The target was the N-terminal domain of a terpene synthase-like protein from the Paniceae grasses. Its site was a largely helical surface, with nonpolar side chains at the center and charged ones around the rim.

Target sequence: MPLQRSEEWMRERADHLKEGVRQMFEAGGKAMTAAETLTLVDTLERLGVDNHFRQEIDMALARVHSEELECDSSSSHIHIVSLRFRLLRQHGLWVSADVFDKLKDDTGDFSESLVTDDPRNLLSLYNAAHLAAAGEETLDEAISFSRGHLEAMKGELRSPLAEQVSRALEIPLPRFPKRLETMRYIA

Starting design, a 66-residue minibinder: MDEDETEEERRERRRREVDRDVKELAILLMPGESVSKEEYRRRLRTVPYGDFTDEILKDLGLDDDE

A model of the two together, with the target as the first chain:
Amino acid sequence: MPLQRSEEWMRERADHLKEGVRQMFEAGGKAMTAAETLTLVDTLERLGVDNHFRQEIDMALARVHSEELECDSSSSHIHIVSLRFRLLRQHGLWVSADVFDKLKDDTGDFSESLVTDDPRNLLSLYNAAHLAAAGEETLDEAISFSRGHLEAMKGELRSPLAEQVSRALEIPLPRFPKRLETMRYIA
Amino acid sequence: MDEDETEEERRERRRREVDRDVKELAILLMPGESVSKEEYRRRLRTVPYGDFTDEILKDLGLDDDE
């Protein structure tokens, strides 16, 4: 039983895992839905290993951007709508805030049915909404809605989720959008 | 019981396996340094999903029992 892996073993293990990730991207729509693609990209970026897959990520997000249709499914999927919006805007691919209109009720407010005991959906909305351009009132509303509910549930959450919610409320995830300024210039 | 696994359950198992593999990869690719439990925990604070810290550190032989 090894107590610690050799540096050579770790390098070989990393190369193996990199190849696995690259193969998932190369298989495209056959291997992954748009939701799975977005989730993989988000994980790679949050963990700081996206620089090893820059071309694969760029191609995958361009494909997801051209496909748009799947993310209009009704009930699920504040998380996926929000994640798609954030990742595409962070990579300079424009997505209209109108995609969030399906999350609103008949009065034009975000539906309370979106609130569950799992904060991850609201965190995704909160983080996505912070990529708002000036005048995108729906995204300002999304911030207020998600913040209010996250604050209300924060004391009931367990580590590490409780800490992640607290930190997100103080410092939203997309502090450094990579291409947002390029997309938001006034023509 | 595994024989009764739905397609959605199978996809979810695969998603968790990929997520774990990517987290292991992140530990292995830390620039120029041996991975420590403290360093992995610092990186984990950037991820809102499940915590695989102890499992991965044990598999890599980096847990505190050593």
């Amino acid at each position: 039983m090894p107590l610690q892996r050799s540096e050579e073993w770790m390098r070989e293990r990393a190369d193996h895992l990199k190849e696995g990730v690259r193969q998932m991207f190369e298989a495209g729509g056959k291997a992954m839905t748009a939701a799975e693609t977005l989730t993989l990209v988000d994980t790679l970026e949050r963990l700081g290993v996206d620089n090893h897959f820059r071309q694969e990520i760029d191609m995958a997000l361009a494909r997801v951007h051209s496909e748009e249709l799947e993310c209009d499914s009704s009930s699920s999927h504040i998380h996926i709508v929000s994640l798609r919006f954030r990742l595409l805007r962070q990579h300079g691919l424009w997505v209209s805030a109108d995609v969030f209109d399906k999350l609103k009720d008949d009065t034009g407010d975000f539906s309370e049915s979106l609130v569950t005991d799992d904060p991850r959906n609201l965190l995704s909305l909160y983080n996505a909404a912070h990529l708002a351009a000036a005048g995108e009132e729906t995204l300002d509303e999304a911030i207020s809605f998600s913040r209010g509910h996250l604050e209300a549930m924060k004391g009931e959450l367990r580590s590490p989720l409780a800490e992640q919610v607290s930190r997100a409320l103080e410092i939203p995830l997309p502090r450094f959008p990579k291409r947002l300024e390029t997309m938001r210039y006034i023509a | 019981m595994d024989e009764d696994e739905t397609e959605e359950e199978r996809r979810e198992r695969r998603r968790r396996e990929v997520d774990r593999d990517v987290k292991e990869l992140a530990i292995l690719l830390m620039p120029g340094e041996s991975v420590s439990k403290e360093e992995y925990r610092r990186r984990l604070r950037t991820v809102p999903y499940g915590d695989f810290t102890d499992e991965i550190l044990k598999d890599l032989g980096l847990d505190d029992d050593e």

Every structure and outcome described here came from calculation, and none from a binding experiment.

## Positions 14 and 24

The first mutant, with valine in place of Arg14 and alanine in place of Glu24, was predicted to bind far more weakly than the starting design. No reliable pose emerged. In the binder's first helix, Arg14 had only grazed target Ala31, whereas Glu24 had formed a salt bridge with target Arg13 and rested against Leu17. Alanine cannot pair with a charge, making this the likelier cause.

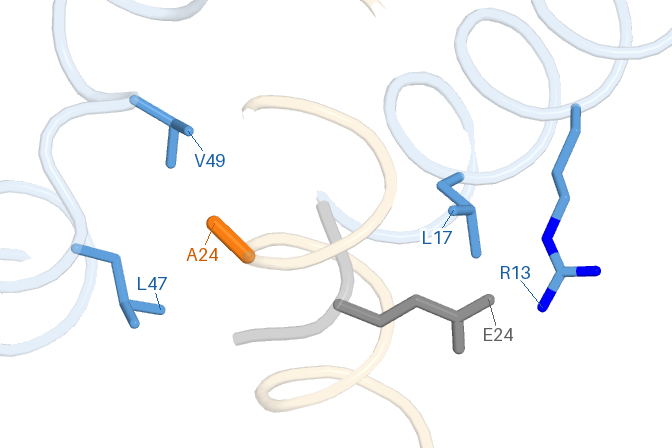
Alanine in place of Glu24 near target Arg13 and Leu17, with the old side chain gray, the new one orange and target residues blue. Only one of the repeated predictions is pictured each time, with dashes for its possible hydrogen bonds; the text counts only contacts that most of the models share.

## Positions 15 and 62

Lysine in place of Arg15, with phenylalanine in place of Leu62, left predicted binding about unchanged. The lysine still touched target Glu36 but lost arginine's salt bridge. In the binder's tail, a light touch on target Met10 gave way to packing against Gln4. The starting design was retained.

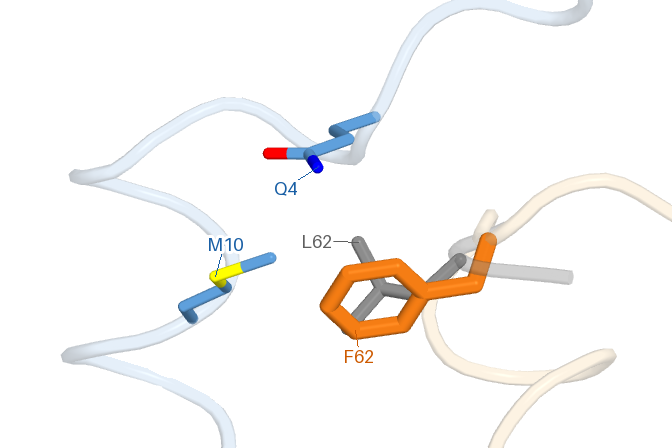
Phenylalanine in place of Leu62, with target Gln4 and Met10.

## Positions 28 and 47

The calculation strongly disfavored phenylalanine in place of Leu28 together with methionine in place of Val47, and could not place the binder confidently. Leu28 had nestled against target Met10, Arg13 and Ala14, and Val47, in a loop, against target Arg46 and Leu47. Both replacements were nonpolar but larger, suggesting that shape mattered at one or both positions.

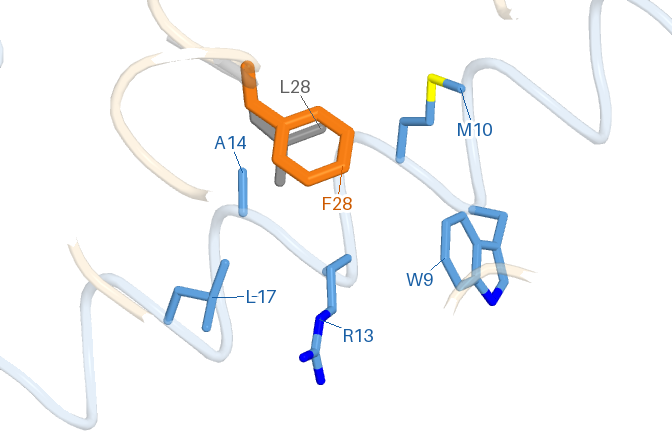
Phenylalanine in place of Leu28, with target Trp9, Met10, Arg13, Ala14 and Leu17.

## Positions 48 and 51

Histidine in place of Pro48 and tyrosine in place of Asp51 were predicted to diminish binding. Neither original loop residue had made steady contact, whereas both new rings lay against target Arg46, the histidine also hydrogen-bonding to its backbone. However, the binder shifted and its Leu60 left target Trp9. The added contacts apparently did not compensate for the rearrangement.

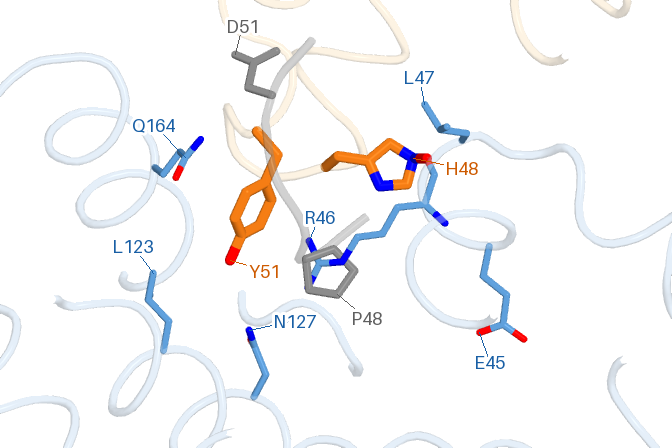
Histidine in place of Pro48 and tyrosine in place of Asp51 near target Arg46 and Leu47, with the old binder overlaid on the new pose.

## Positions 18 and 31

With isoleucine in place of Val18 and glutamine in place of Pro31, the binder was predicted to bind more tightly. Like valine, isoleucine met target Met24, and its extra carbon may have filled that nonpolar contact better. Loop position 31 had no lasting contact before or after, although an indirect contribution remained possible. This mutant became the best design so far.

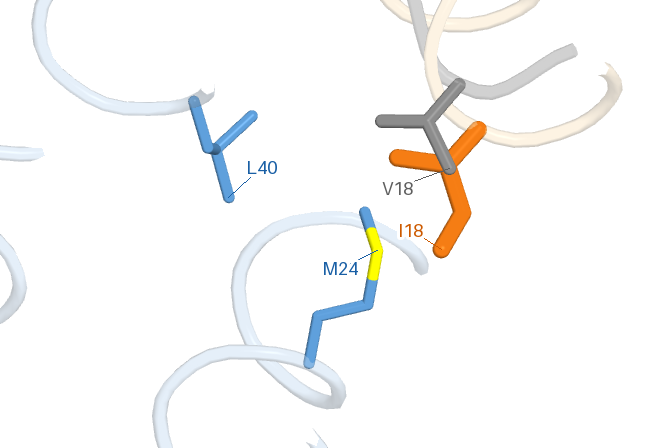
Isoleucine in place of Val18, with target Met24 and Leu40.

## Positions 19 and 44

Alanine in place of Asp19, with methionine in place of Leu44, was predicted to boost binding. Position 19 made no steady contact either way, and the methionine, in the second helix, touched target Leu47 less than leucine had. The neighboring binder loop gave up some contacts with target Arg46 and Leu47, while its Pro48 settled against target Thr39. These contacts did not clearly explain the gain. Both substitutions were carried forward into the new best design so far.

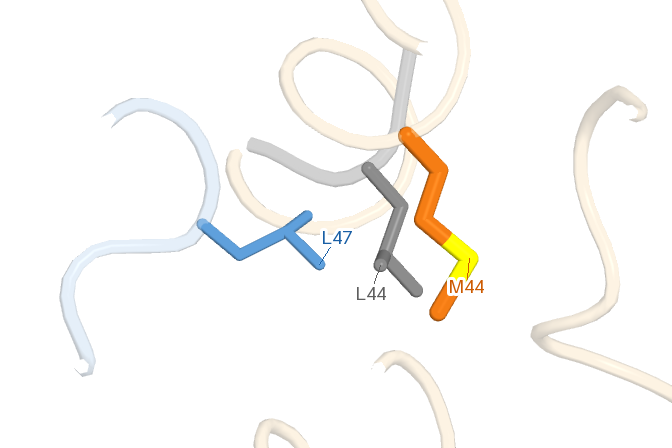
Methionine in place of Leu44, with target Leu47.

## Positions 42 and 62

A mutant carrying histidine in place of Arg42 and valine in place of Leu62 was predicted to bind more weakly than the best design so far. Histidine removed the close pairing of like charges with target Arg167 and packed against both it and Gln164. But the shorter valine lost leucine's hold on target Met10, and binder Arg11 lost its salt bridge to target Glu36. Those losses may have outweighed any electrostatic relief and a new bridge from binder Glu39 to target Arg167.

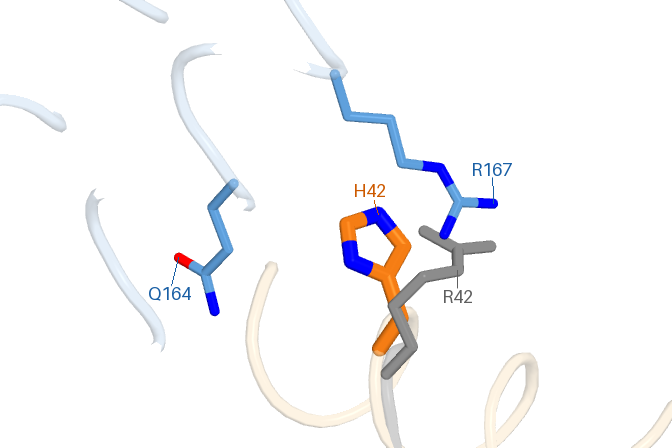
Histidine in place of Arg42, with target Gln164 and Arg167.

## Positions 22 and 30

The calculation neither favored nor disfavored alanine in place of Val22 with tyrosine in place of Met30. Position 22 exchanged target Leu44 for Thr43, and the tyrosine hydrogen-bonded to the backbone of target Leu47, which methionine had only brushed. As the pose shifted, binder Arg14 took over the pairing with target Glu36 from Arg11 and Arg15, and binder Glu12 paired with target Arg120. The trades seemed to cancel, and neither substitution was kept.

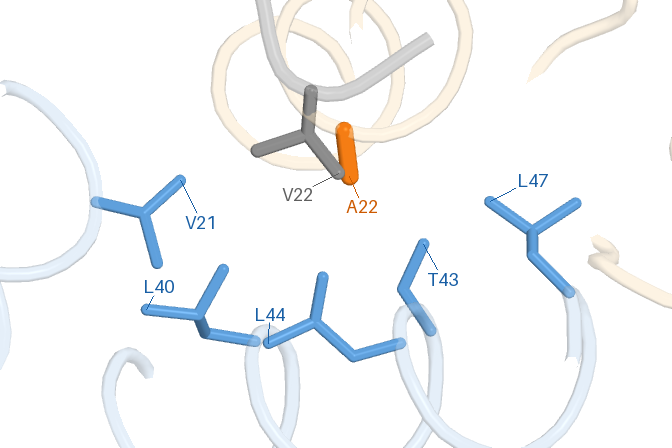
Alanine in place of Val22, with target Leu40, Thr43, Leu44 and Leu47.

## Positions 48 and 58

Lysine in place of Pro48 and glutamate in place of Lys58 were predicted to diminish binding sharply. Position 58, in the third helix, stayed clear of the target, while position 48 lost its contact with target Thr39. The binder moved, separating its Arg15 from target Glu36 and its Ala26 from target Leu47. As with the earlier histidine, removing the rigid proline may have unsettled the loop.

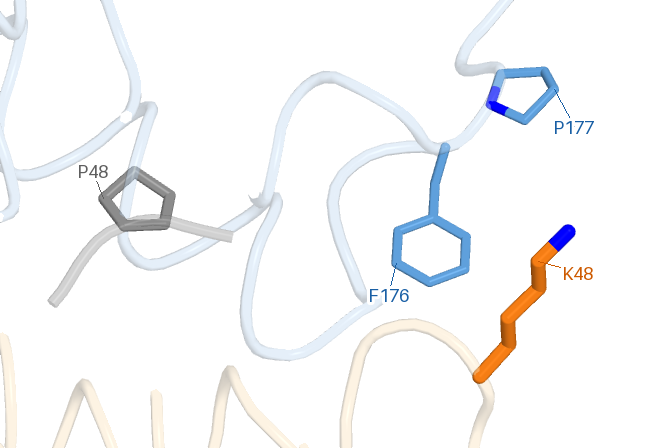
Lysine in place of Pro48 near target Phe176 and Pro177, with the old binder overlaid on the new pose.

## Positions 40 and 45

Glutamate in place of both Tyr40 and Arg45 gave a mutant predicted to bind much more weakly. Arg45 had lain against target Pro160 and made a backbone hydrogen bond to target Gln164, which the shorter glutamate scarcely reached. Binder Pro48 also left target Thr39. Position 40 made no steady target contact in either form, but losing its ring could have loosened the binder's own fold.

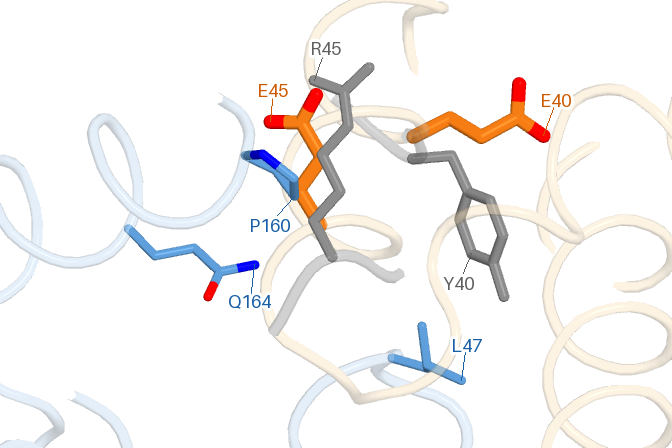
Glutamate in place of Arg45 and Tyr40, with target Leu47, Pro160 and Gln164.

## Positions 30 and 35

Tyrosine in place of Met30, this time with leucine in place of Val35, made little difference to predicted binding. The tyrosine merely skimmed target Leu47 and Val49, without its earlier hydrogen bond, and loop position 35 remained outside the interface. The best design so far stood.

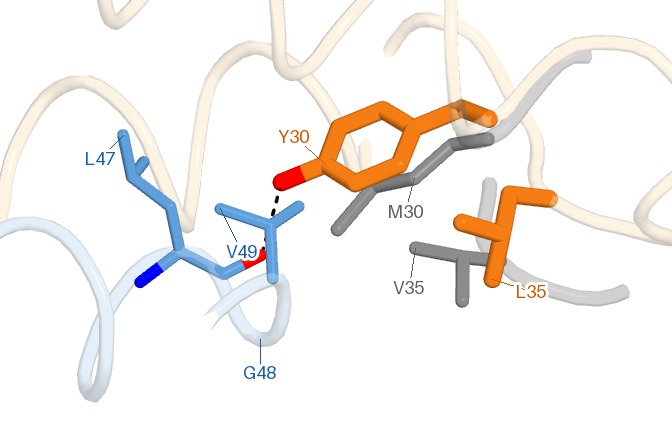
Tyrosine in place of Met30 and leucine in place of Val35, with target Leu47, Gly48 and Val49.

## Positions 43 and 45

Asparagine in place of Arg43, combined with lysine in place of Arg45, was disfavored by the calculation. Arg43 had packed against target Leu47 and hydrogen-bonded to its backbone, whereas asparagine made only glancing contact. Lysine preserved the backbone hydrogen bond to target Gln164 but not the packing against Pro160. Arginine's reach and flat, hydrogen-bonding tip may have suited both positions.

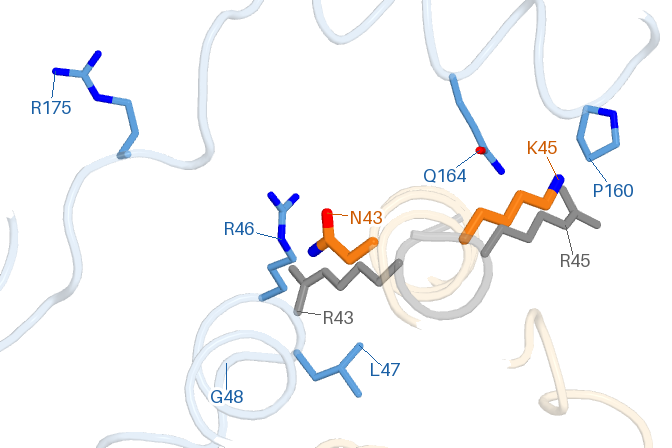
Asparagine in place of Arg43 and lysine in place of Arg45, with target Leu47, Pro160 and Gln164.

## Positions 21 and 28

With alanine in place of Asp21 and phenylalanine in place of Leu28, the binder was predicted to bind far more weakly. Alanine lost aspartate's contact with target Leu17. The ring reached target Trp9 and Leu17 but left Ala14, and the pose shifted, parting binder Leu60 from target Trp9 and binder Arg11 from target Glu36. Both mutants containing Phe28 thus fared poorly, suggesting crowding, although it was never tested alone.

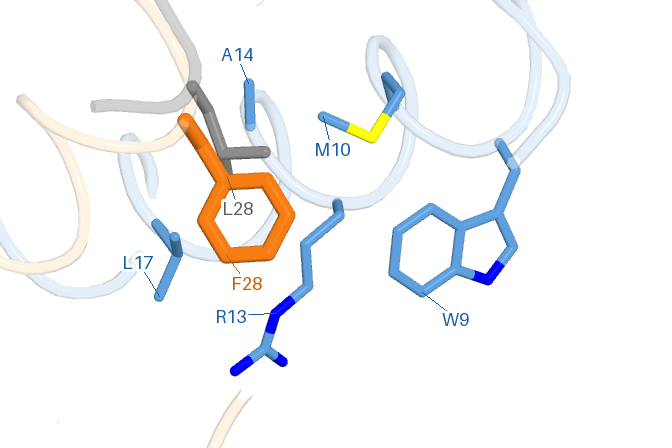
Phenylalanine in place of Leu28, with target Trp9, Met10, Arg13, Ala14 and Leu17.

## Positions 47 and 58

Alanine in place of Val47 and arginine in place of Lys58 were strongly disfavored by the calculation. Valine had sat against target Thr43 and Arg46, but alanine held neither, and in the shifted pose binder Arg45 left target Pro160. Position 58 kept its charge and still lacked steady contact, so the smaller loop residue was the more plausible cause.

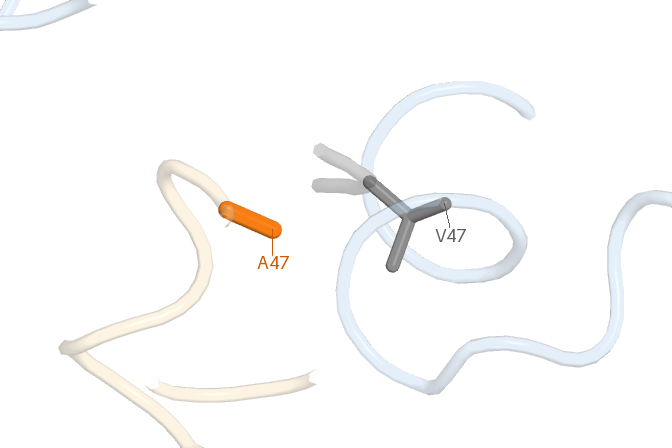
Alanine in place of Val47, with the old binder overlaid on the new pose and no target residue near enough to draw.

## Positions 24 and 47

Arginine in place of Glu24, with glutamine in place of Val47, was predicted to diminish binding greatly. The arginine still touched target Leu17 but replaced the salt bridge to target Arg13 with a likely repulsion. Glutamine packed against target Arg46 and Leu47 rather than Thr43, while binder Arg45 and Pro48 lost their hold on target Pro160 and Thr39, respectively. Either substitution could have contributed.

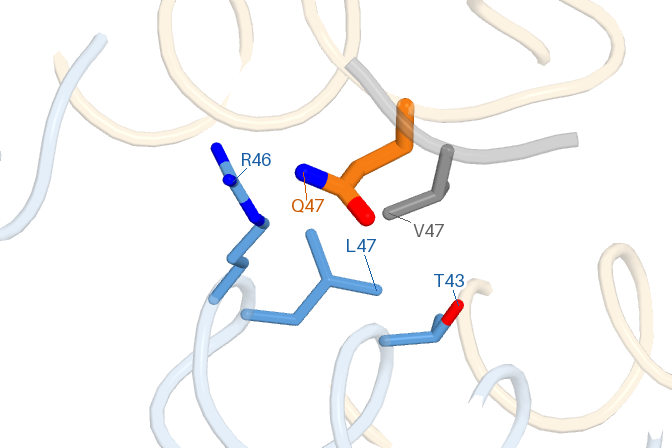
Glutamine in place of Val47, with target Thr43, Arg46 and Leu47.

## The resulting design

The best design overall carried Ile18, Ala19, Gln31 and Met44. It had a confidently modelled interface and was predicted to bind far more tightly than the starting design.

Final sequence: MDEDETEEERRERRRREIARDVKELAILLMQGESVSKEEYRRRMRTVPYGDFTDEILKDLGLDDDE

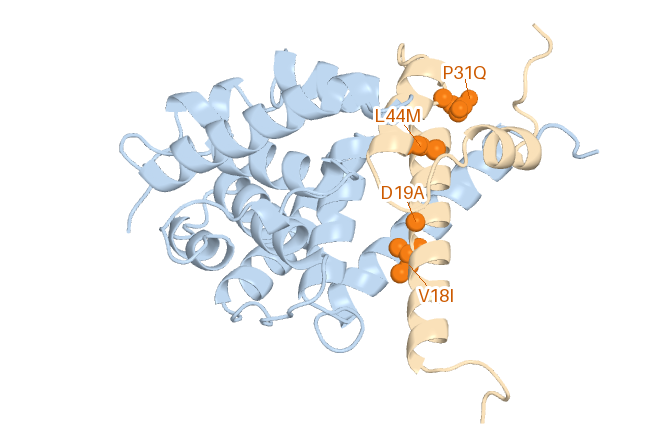
The final complex, with the target pale blue, the binder pale orange and side chains that differ from the start as orange spheres.

## What the predictions favored

The predictions favored a binder whose first helix presented aliphatic side chains: Ile18 to target Met24, Val22 to target Leu44, Ala26 to target Leu47, and Leu28 to target Met10 and Ala14. Binder Leu25 and Leu29, never varied, covered the patch around target Lys18, Val49 and Phe53. Complementary charges flanked this core, with binder Glu24 facing target Arg13 and binder arginines facing target Glu36.

Further along, the preferred binder kept long arginines at 43 and 45, for target Leu47 and Pro160, and compact Val47 and rigid Pro48, for target Thr43 and Thr39. Its Leu60 and Leu62 covered target Trp9 and Met10, while position 30 tolerated a ring.

Because substitutions came in pairs, individual effects remained inferences. On that evidence, the calculations argued against an aromatic residue at 28, removing the acid at 24, replacing either arginine at 43 or 45, and exchanging Val47 or Pro48, even where the replacement offered new contacts.